Q: The target is shikimate kinase from Chitinophaga: MKLFLLGFMGAGKSYWGKQLAIHWNLPYFDLDEVIVEREGMSVADIFNQKGEDYFRKAEGKVLRELAADNDSFLISCGGGTPCFSDTMDFMNEAGTTIWLNPSLEVMVERLQRKQYKRPLIQDLGTEELMSFTEKKLAERQPFYEQSQIIISEDEITLETFDKLINNA

The starting design is a 64-residue minibinder: MKALEKLKEFIEAYPFTSEEYDDLMFLYQEAKEAYEAGKLTEEQLERLYEAIAEFFEAAIKERQ

Folding the sequences together gives this model.
Amino acid sequence: MKLFLLGFMGAGKSYWGKQLAIHWNLPYFDLDEVIVEREGMSVADIFNQKGEDYFRKAEGKVLRELAADNDSFLISCGGGTPCFSDTMDFMNEAGTTIWLNPSLEVMVERLQRKQYKRPLIQDLGTEELMSFTEKKLAERQPFYEQSQIIISEDEITLETFDKLINNA
Amino acid sequence: MKALEKLKEFIEAYPFTSEEYDDLMFLYQEAKEAYEAGKLTEEQLERLYEAIAEFFEAAIKERQ
């Protein structure tokens, strides 16, 4: 199995990536972690010192090397990964793409979980944050929609993935 | 502006993922543009920068 997990932050890529890798006995890779290891630099330092174009080239190279060097894998991709360097086309040719697409409310709740401060500031900032997040998701959605498997349920289990993969 | 300085310090202090960094910079830019277009007061912009920083701090802490 050659699997790529896609989705916005808060979609559950890291959690499900790790759980599925154990469940299916696959090598697990977090794409950003591999990039950081190979560059010897944090993501922020790469962007600040070498620029976004450099990061996206490194991202595409590492993704292709991981896919070429491993007979099986599960790779959790960054939220922007599908949008650059023809990586969406590459992933669809190299293996199976899975878009984790819970509702925006669920994704935001997972990110804001146990936040308990300044209700007025939080209420104002929350509206603007939601609006800007929706805009960002809309920019990425045309790439995510090219995924071979789309999971839009808010409640997902290992059985959800087993059914989809066994029927693919 | 105090919230902007805190936000810059926050970026330097935490090991952001590429998604978190890209999204943070996007949200920062959207807030700045809204302020420059007259859609936000300086006080509202300050509150929004604080909300952005709190949002990403919570996300980073949750994944650790």
């Amino acid at each position: 199995m050659k699997l790529f997990l896609l989705g916005f932050m808060g979609a559950g890529k890291s959690y499900w990536g790790k759980q599925l890798a154990i469940h299916w006995n696959l090598p697990y890779f977090d794409l950003d972690e591999v990039i950081v290891e190979r560059e010897g630099m944090s993501v922020a330092d790469i962007f600040n010192q070498k620029g976004e174009d450099y990061f996206r080239k490194a991202e595409g190279k590492v993704l292709r090397e991981l896919a070429a060097d491993n007979d099986s894998f599960l790779i959790s991709c960054g939220g922007g990964t599908p949008c650059f360097s023809d990586t969406m086309d590459f992933m669809n040719e190299a293996g199976t793409t899975i878009w984790l697409n819970p509702s925006l409310e669920v994704m935001v709740e997972r990110l804001q979980r146990k936040q308990y401060k300044r209700p007025l500031i939080q209420d104002l900032g929350t509206e603007e944050l939601m609006s800007f997040t929706e805009k960002k998701l809309a920019e990425r959605q045309p790439f995510y929609e090219q995924s071979q498997i789309i999971i839009s349920e808010d409640e997902i289990t290992l059985e959800t993935f087993d059914k989809l993969i066994n029927n693919a | 502006m105090k919230a902007l300085e805190k936000l810059k310090e926050f970026i330097e202090a935490y090991p952001f993922t590429s998604e978190e960094y890209d999204d943070l910079m996007f949200l920062y830019q959207e807030a700045k543009e809204a302020y420059e277009a007259g859609k936000l007061t300086e006080e509202q912009l300050e509150r929004l920068y604080e909300a952005i920083a709190e949002f990403f701090e919570a996300a980073i802490k949750e994944r650790q």

Where do they meet?

A: Mainly along binder helices 2 and 3. The start of helix 2 sits against target M9 and G79, among charged target residues including K13, D32 and R140. Farther along, both helices cover a hydrophobic patch around target L129 and F132. Every structure and outcome here reflects a prediction model's view of the interface, not a lab result. Residues are the binder's unless marked as the target's, and each candidate is compared with the baseline, the best design so far.

Q: F26 rests on target F132, K135 and K136, and A51 on target G125, while I11 and A58 only graze the target. Is binding lower or higher after I11->A/F26->L/A51->Y/A58->M?

A: Lower, in the prediction, with no reliable pose. Losing the ring at 26 or crowding position 51 could be responsible, but neither swap is isolated.

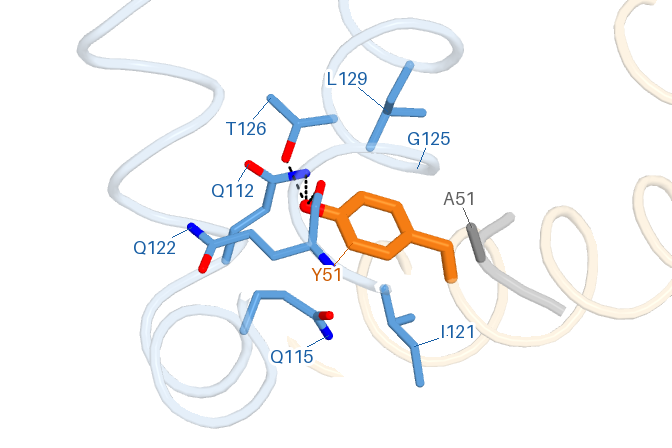
A51->Y near target G125 and L129, with the old side chain gray, the new one orange and target residues blue. Here and below, any dashes link polar atoms that lie close in one sampled model; the text goes by what most predictions agree on, which may be fewer bonds.

Q: F16, in a loop, brushes target V43, and A58 brushes target L111 and Q115. How would F16->L/A58->L change engagement?

A: It leaves predicted engagement about unchanged. L58 now leans on target Q112, while L16 still hardly reaches the target, suggesting both positions are peripheral.

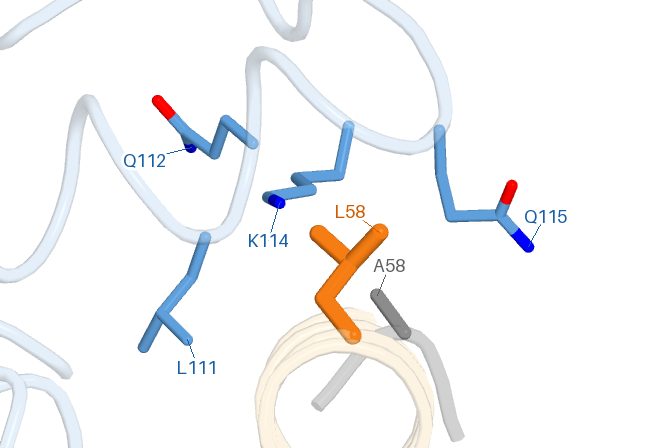
A58->L beside target L111, Q112 and Q115.

Q: In helix 3, E54 makes a salt bridge with target R118 and a backbone hydrogen bond to target Q115, and A59 grazes target L111. If I introduce E54->N/A59->Y, does binding go down?

A: Yes, it is predicted to drop, and the binder's placement becomes uncertain. Neutral asparagine cannot keep the salt bridge, though the bulky tyrosine may also contribute.

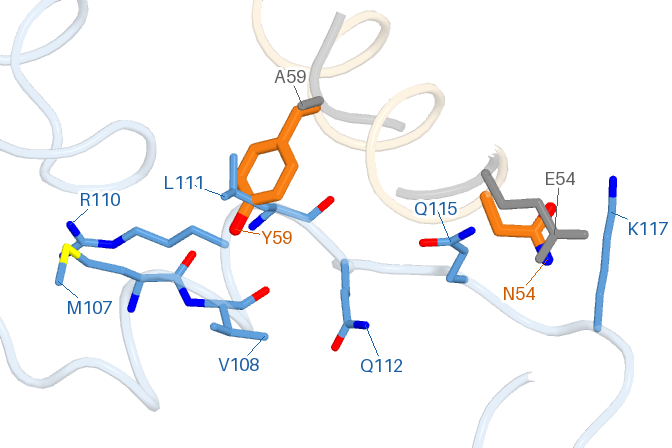
E54->N/A59->Y laid onto the earlier pose, near target L111, Q112 and Q115.

Q: T17 skims target D32 and V43, while E30 lies against target F132 and pairs with target K135. What's the likely effect of T17->N/E30->R?

A: Likely a loss in binding, with no clear pose emerging. Arginine puts a positive charge beside the target's lysine, plausibly turning attraction into repulsion.

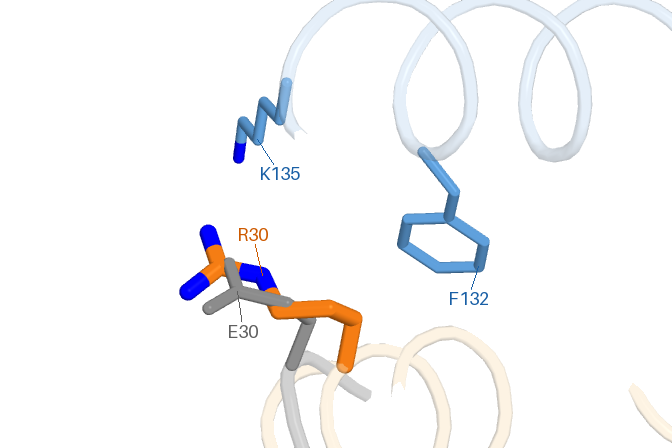
E30->R beside target F132 and K135.

Q: D22 pairs with target K136 and R140, and D23 touches target F8, M9 and R140. F55 nestles among target M9, V108, L111, Q112 and L129, and A59 grazes target L111. True or false: with D22->E/D23->F/F55->K/A59->Y, the binder no longer binds as well as the baseline.

A: False; it is predicted to bind about as well. F23 reaches target M9, L129 and F132, E22 pairs with target R56 and R140, and Y59 and E62 meet target R113. These gains may offset K55 keeping only target Q112.

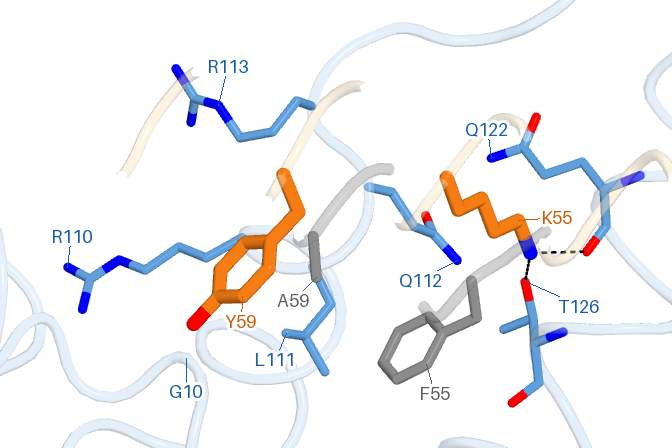
F55->K/A59->Y near target L111, Q112 and R113.

Q: D22 and D23 both pair with target R140, though D22 also sits near the like-charged target E52. Is binding lower or higher after D22->S/D23->Q?

A: Neither; it is computed to be essentially the same. Both new side chains make only glancing contact, and E20 picks up target M9. Relief from repulsion may balance the lost salt bridges.

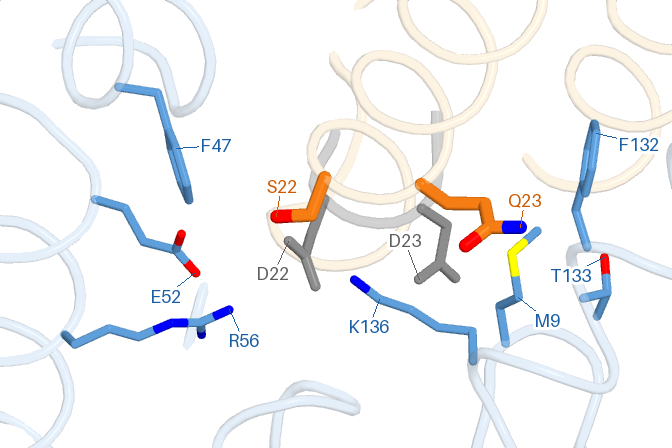
D22->S/D23->Q amid target E52, R56, F132 and K136.

Q: Along helix 2, D23 contacts target F8, M9 and R140, and L27 lies on target L129 and F132. How would D23->N/L27->F change engagement?

A: It greatly strengthens predicted engagement, and this candidate becomes the baseline. N23 keeps its packing and hydrogen-bonds to target R140. F27 extends to target T133, and A31 now meets target F132. The ring probably fills the hydrophobic patch better, though the two swaps arrive together.

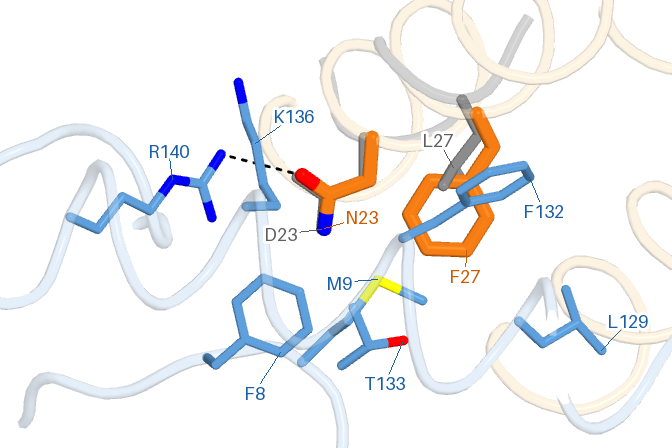
D23->N/L27->F with target M9, L129, F132, T133 and R140.

Q: A3 has no lasting target contact, and N23 holds that hydrogen bond to target R140. So if I introduce A3->G/N23->F, does binding go down?

A: Yes, predicted binding drops sharply. F23 presses against target F8, M9, K136 and R140 but cannot make the hydrogen bond. Phenylalanine is tolerated here in the earlier candidate with L27, so its cost may depend on its neighbors, or glycine may loosen helix 1.

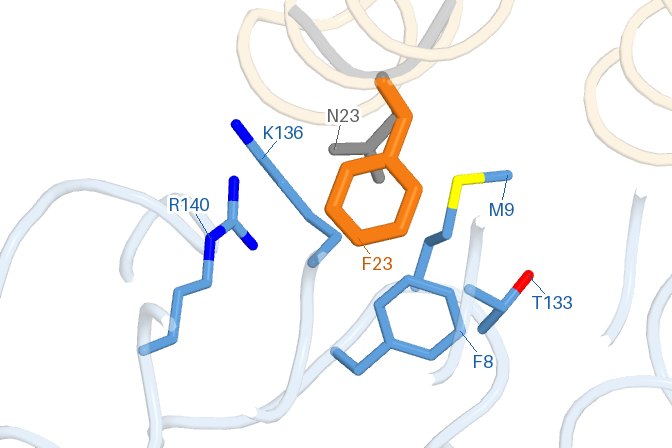
N23->F among target F8, M9, K136 and R140.

Q: L48 sits against target E128 and F132, and R63 skims target S14 and K18. What's the likely effect of L48->S/R63->W?

A: Likely a large loss in binding, with no dependable pose. Small, polar serine would cover target F132 poorly, although the tryptophan could share the blame.

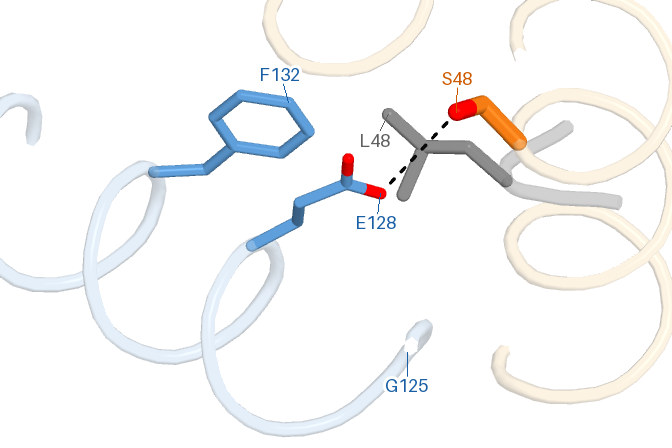
L48->S near target G125, E128 and F132.

Q: Y21 rests on target A44 and F47 and hydrogen-bonds to target N48. F27 covers the hydrophobic patch, A59 touches target L111, and E62 pairs with target R113. True or false: with Y21->H/F27->W/A59->F/E62->Q, binding falls short of the baseline.

A: True, it is predicted to bind far less well, and no settled pose appears. Tryptophan may overfill the patch, or histidine may miss tyrosine's contacts, but the causes cannot be separated.

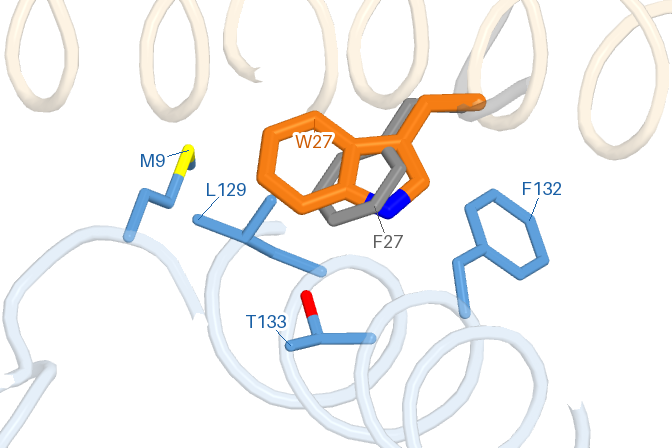
F27->W near target M9, L129, F132 and T133.

Q: F27 spans target L129, F132 and T133, while A53 has no consistent target contact. Is binding lower or higher after F27->L/A53->V?

A: Much lower, as modelled. L27 misses target T133, N23 loses its hydrogen bond, and A31 leaves target F132, despite some new contacts along helix 3. Since V53 stays off the target, the missing ring is the likelier cause.

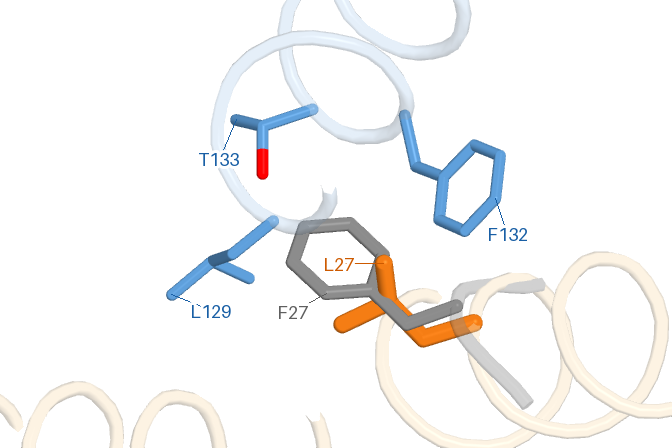
F27->L against target L129, F132 and T133.

Q: S18 hydrogen-bonds to target D32, E19 pairs with target K13 and R140, R47 touches target L124, and E62 pairs with target R113. How would S18->M/E19->V/R47->E/E62->N change engagement?

A: It greatly weakens predicted engagement and leaves the pose unresolved. Nonpolar side chains at 18 and 19 probably dismantle the polar network there, though the other swaps may add to the loss.

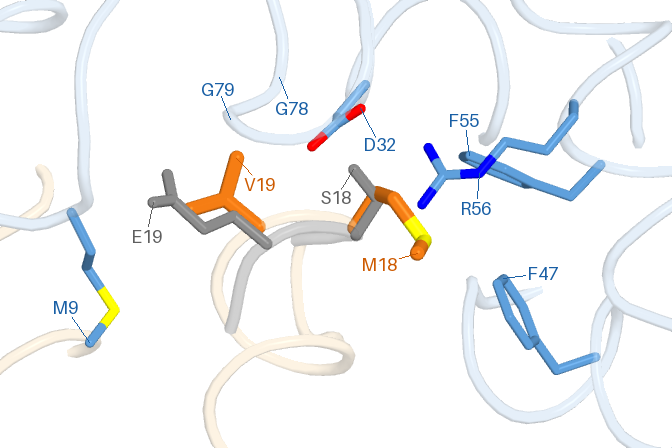
S18->M/E19->V near target M9, D32, F47 and G79.

Q: Besides its salt bridges, E19 hydrogen-bonds to the backbone of target M9 and G79, and A59 touches target L111. If I introduce E19->L/A59->E, does binding go down?

A: Yes, it is expected to drop. L19 still fits against target F8, M9 and G79 but makes no polar bonds, N23 loses its hydrogen bond, and E59 meets target M9. Packing alone seems insufficient at 19.

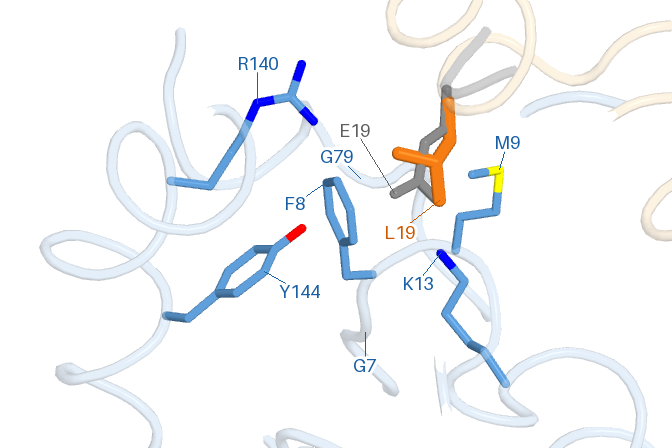
E19->L among target M9, K13, G79 and R140.

Q: Y21 engages target A44, F47 and N48, and E30 engages target F132 and K135. What's the likely effect of Y21->Q/E30->P?

A: Likely a large loss in binding, without a trustworthy pose. Glutamine gives up the aromatic surface, and proline probably distorts helix 2 as well as removing a salt bridge.

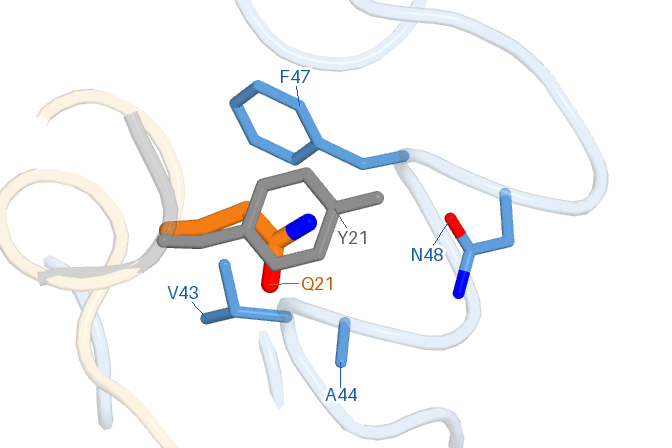
Y21->Q beside target A44, F47 and N48.

Q: E19 bonds to target M9, G79, K13 and R140, while A51 now only brushes target G125 and L129. True or false: with E19->D/A51->V, the binder no longer binds as well as the baseline.

A: False; it is predicted to bind better and becomes the baseline. V51 settles onto target G125 and L129, plausibly filling a gap. The shorter D19 keeps its bonds to target M9 and R140 but loses those to target K13 and G79, so its contacts show no obvious benefit.

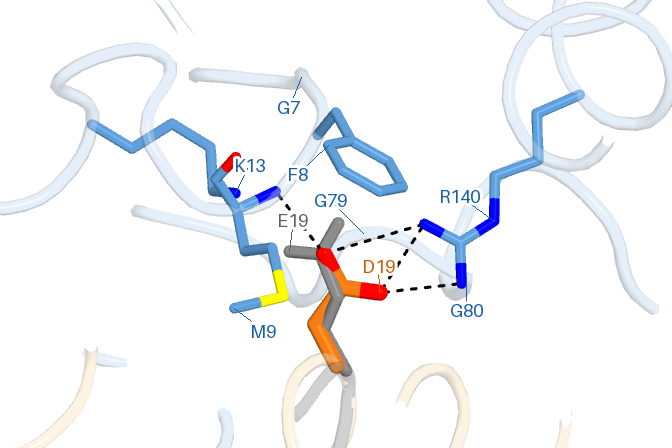
E19->D among target M9, K13, G79 and R140.

Q: E12 and A34 lack steady contacts, and A58 grazes target L111. D22 pairs with target R56, K136 and R140, close to target E52. Is binding lower or higher after E12->K/D22->S/A34->L/A58->L?

A: Higher, by prediction, so all four swaps enter the baseline. L34 reaches target F132, and S18 regains contact with target F47. S22 and L58 touch only lightly, and K12 stays clear. Wider coverage of the hydrophobic patch is a plausible reason, but no swap is isolated.

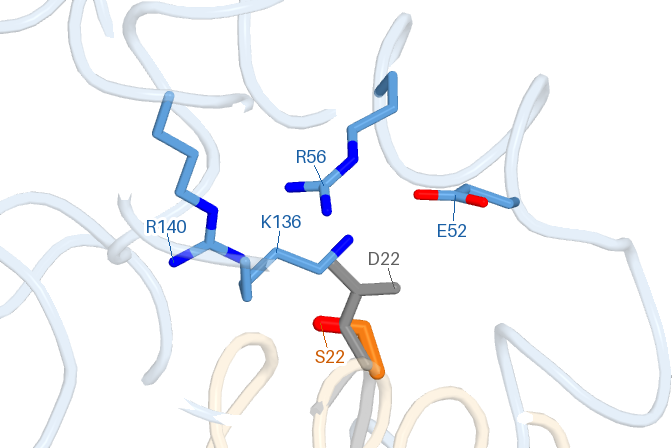
D22->S near target E52, R56, K136 and R140.

Q: F16 skims target V43, and D19 contacts target M9, G79 and R140. How would F16->A/D19->E change engagement?

A: It weakens predicted engagement. E19 recovers the bonds to target K13 and G79, while E20 loses target M9, so the contacts give no clear explanation. The shorter acid may fit better, or F16 may support the binder's loop.

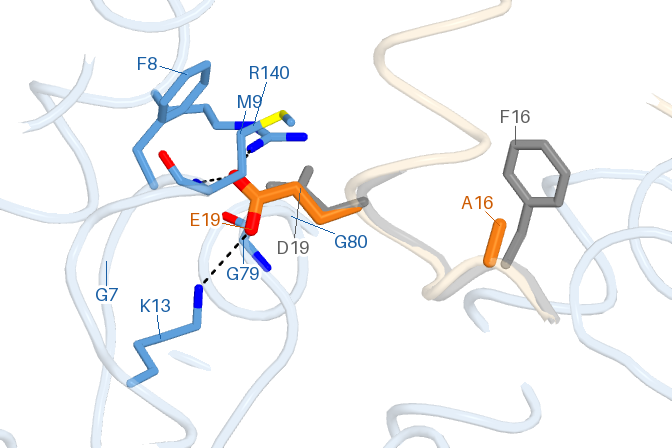
F16->A/D19->E with target M9, K13, G79 and R140.

Q: F10, in helix 1, has no stable target contact, and F16 just reaches target V43. If I introduce F10->Y/F16->L, does binding go down?

A: Yes, modelled binding drops. Neither residue gains a contact, and S18 slips off target F47. Since F16->L is tolerated in an earlier candidate, tyrosine's hydroxyl may be disturbing the binder's own packing.

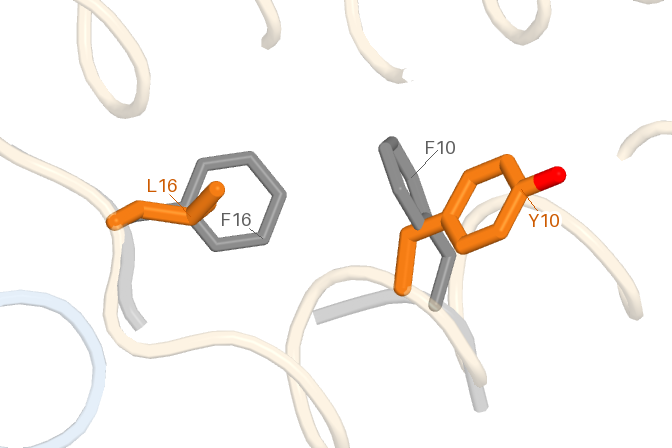
F10->Y/F16->L, with no target residue close enough to draw.

Q: Which design comes out best overall?

A: The one carrying E12->K/E19->D/D22->S/D23->N/L27->F/A34->L/A51->V/A58->L, predicted to bind far better than the start, with a confidently modelled interface: MKALEKLKEFIKAYPFTSDEYSNLMFFYQEAKELYEAGKLTEEQLERLYEVIAEFFELAIKERQ

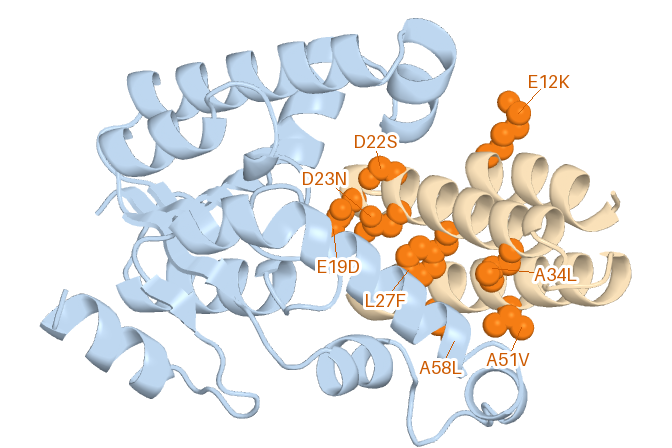
The whole final complex, with the target pale blue, the binder pale orange and side chains that differ from the start as orange spheres.

Q: What does this target want from a binder?

A: The predictions favor a polar anchor beside a well-covered hydrophobic patch. The anchor uses a small hydroxyl at 18 for target D32, an acid at 19, preferably aspartate, for target M9 and R140, and asparagine at 23 for target R140. Tyrosine at 21 serves target F47 and N48, while 22 needs no charge.

Around target L129 and F132, they favor phenylalanine at 27 most clearly, supported by F26, L34, L48 and a compact valine at 51, with E30 facing target K135. F55 and F56 extend the packing toward target L111 and M9.

Judging from combined swaps, the predictions argue against nonpolar residues at 18 and 19, replacing Y21, leucine or tryptophan at 27, arginine or proline at 30, and serine at 48.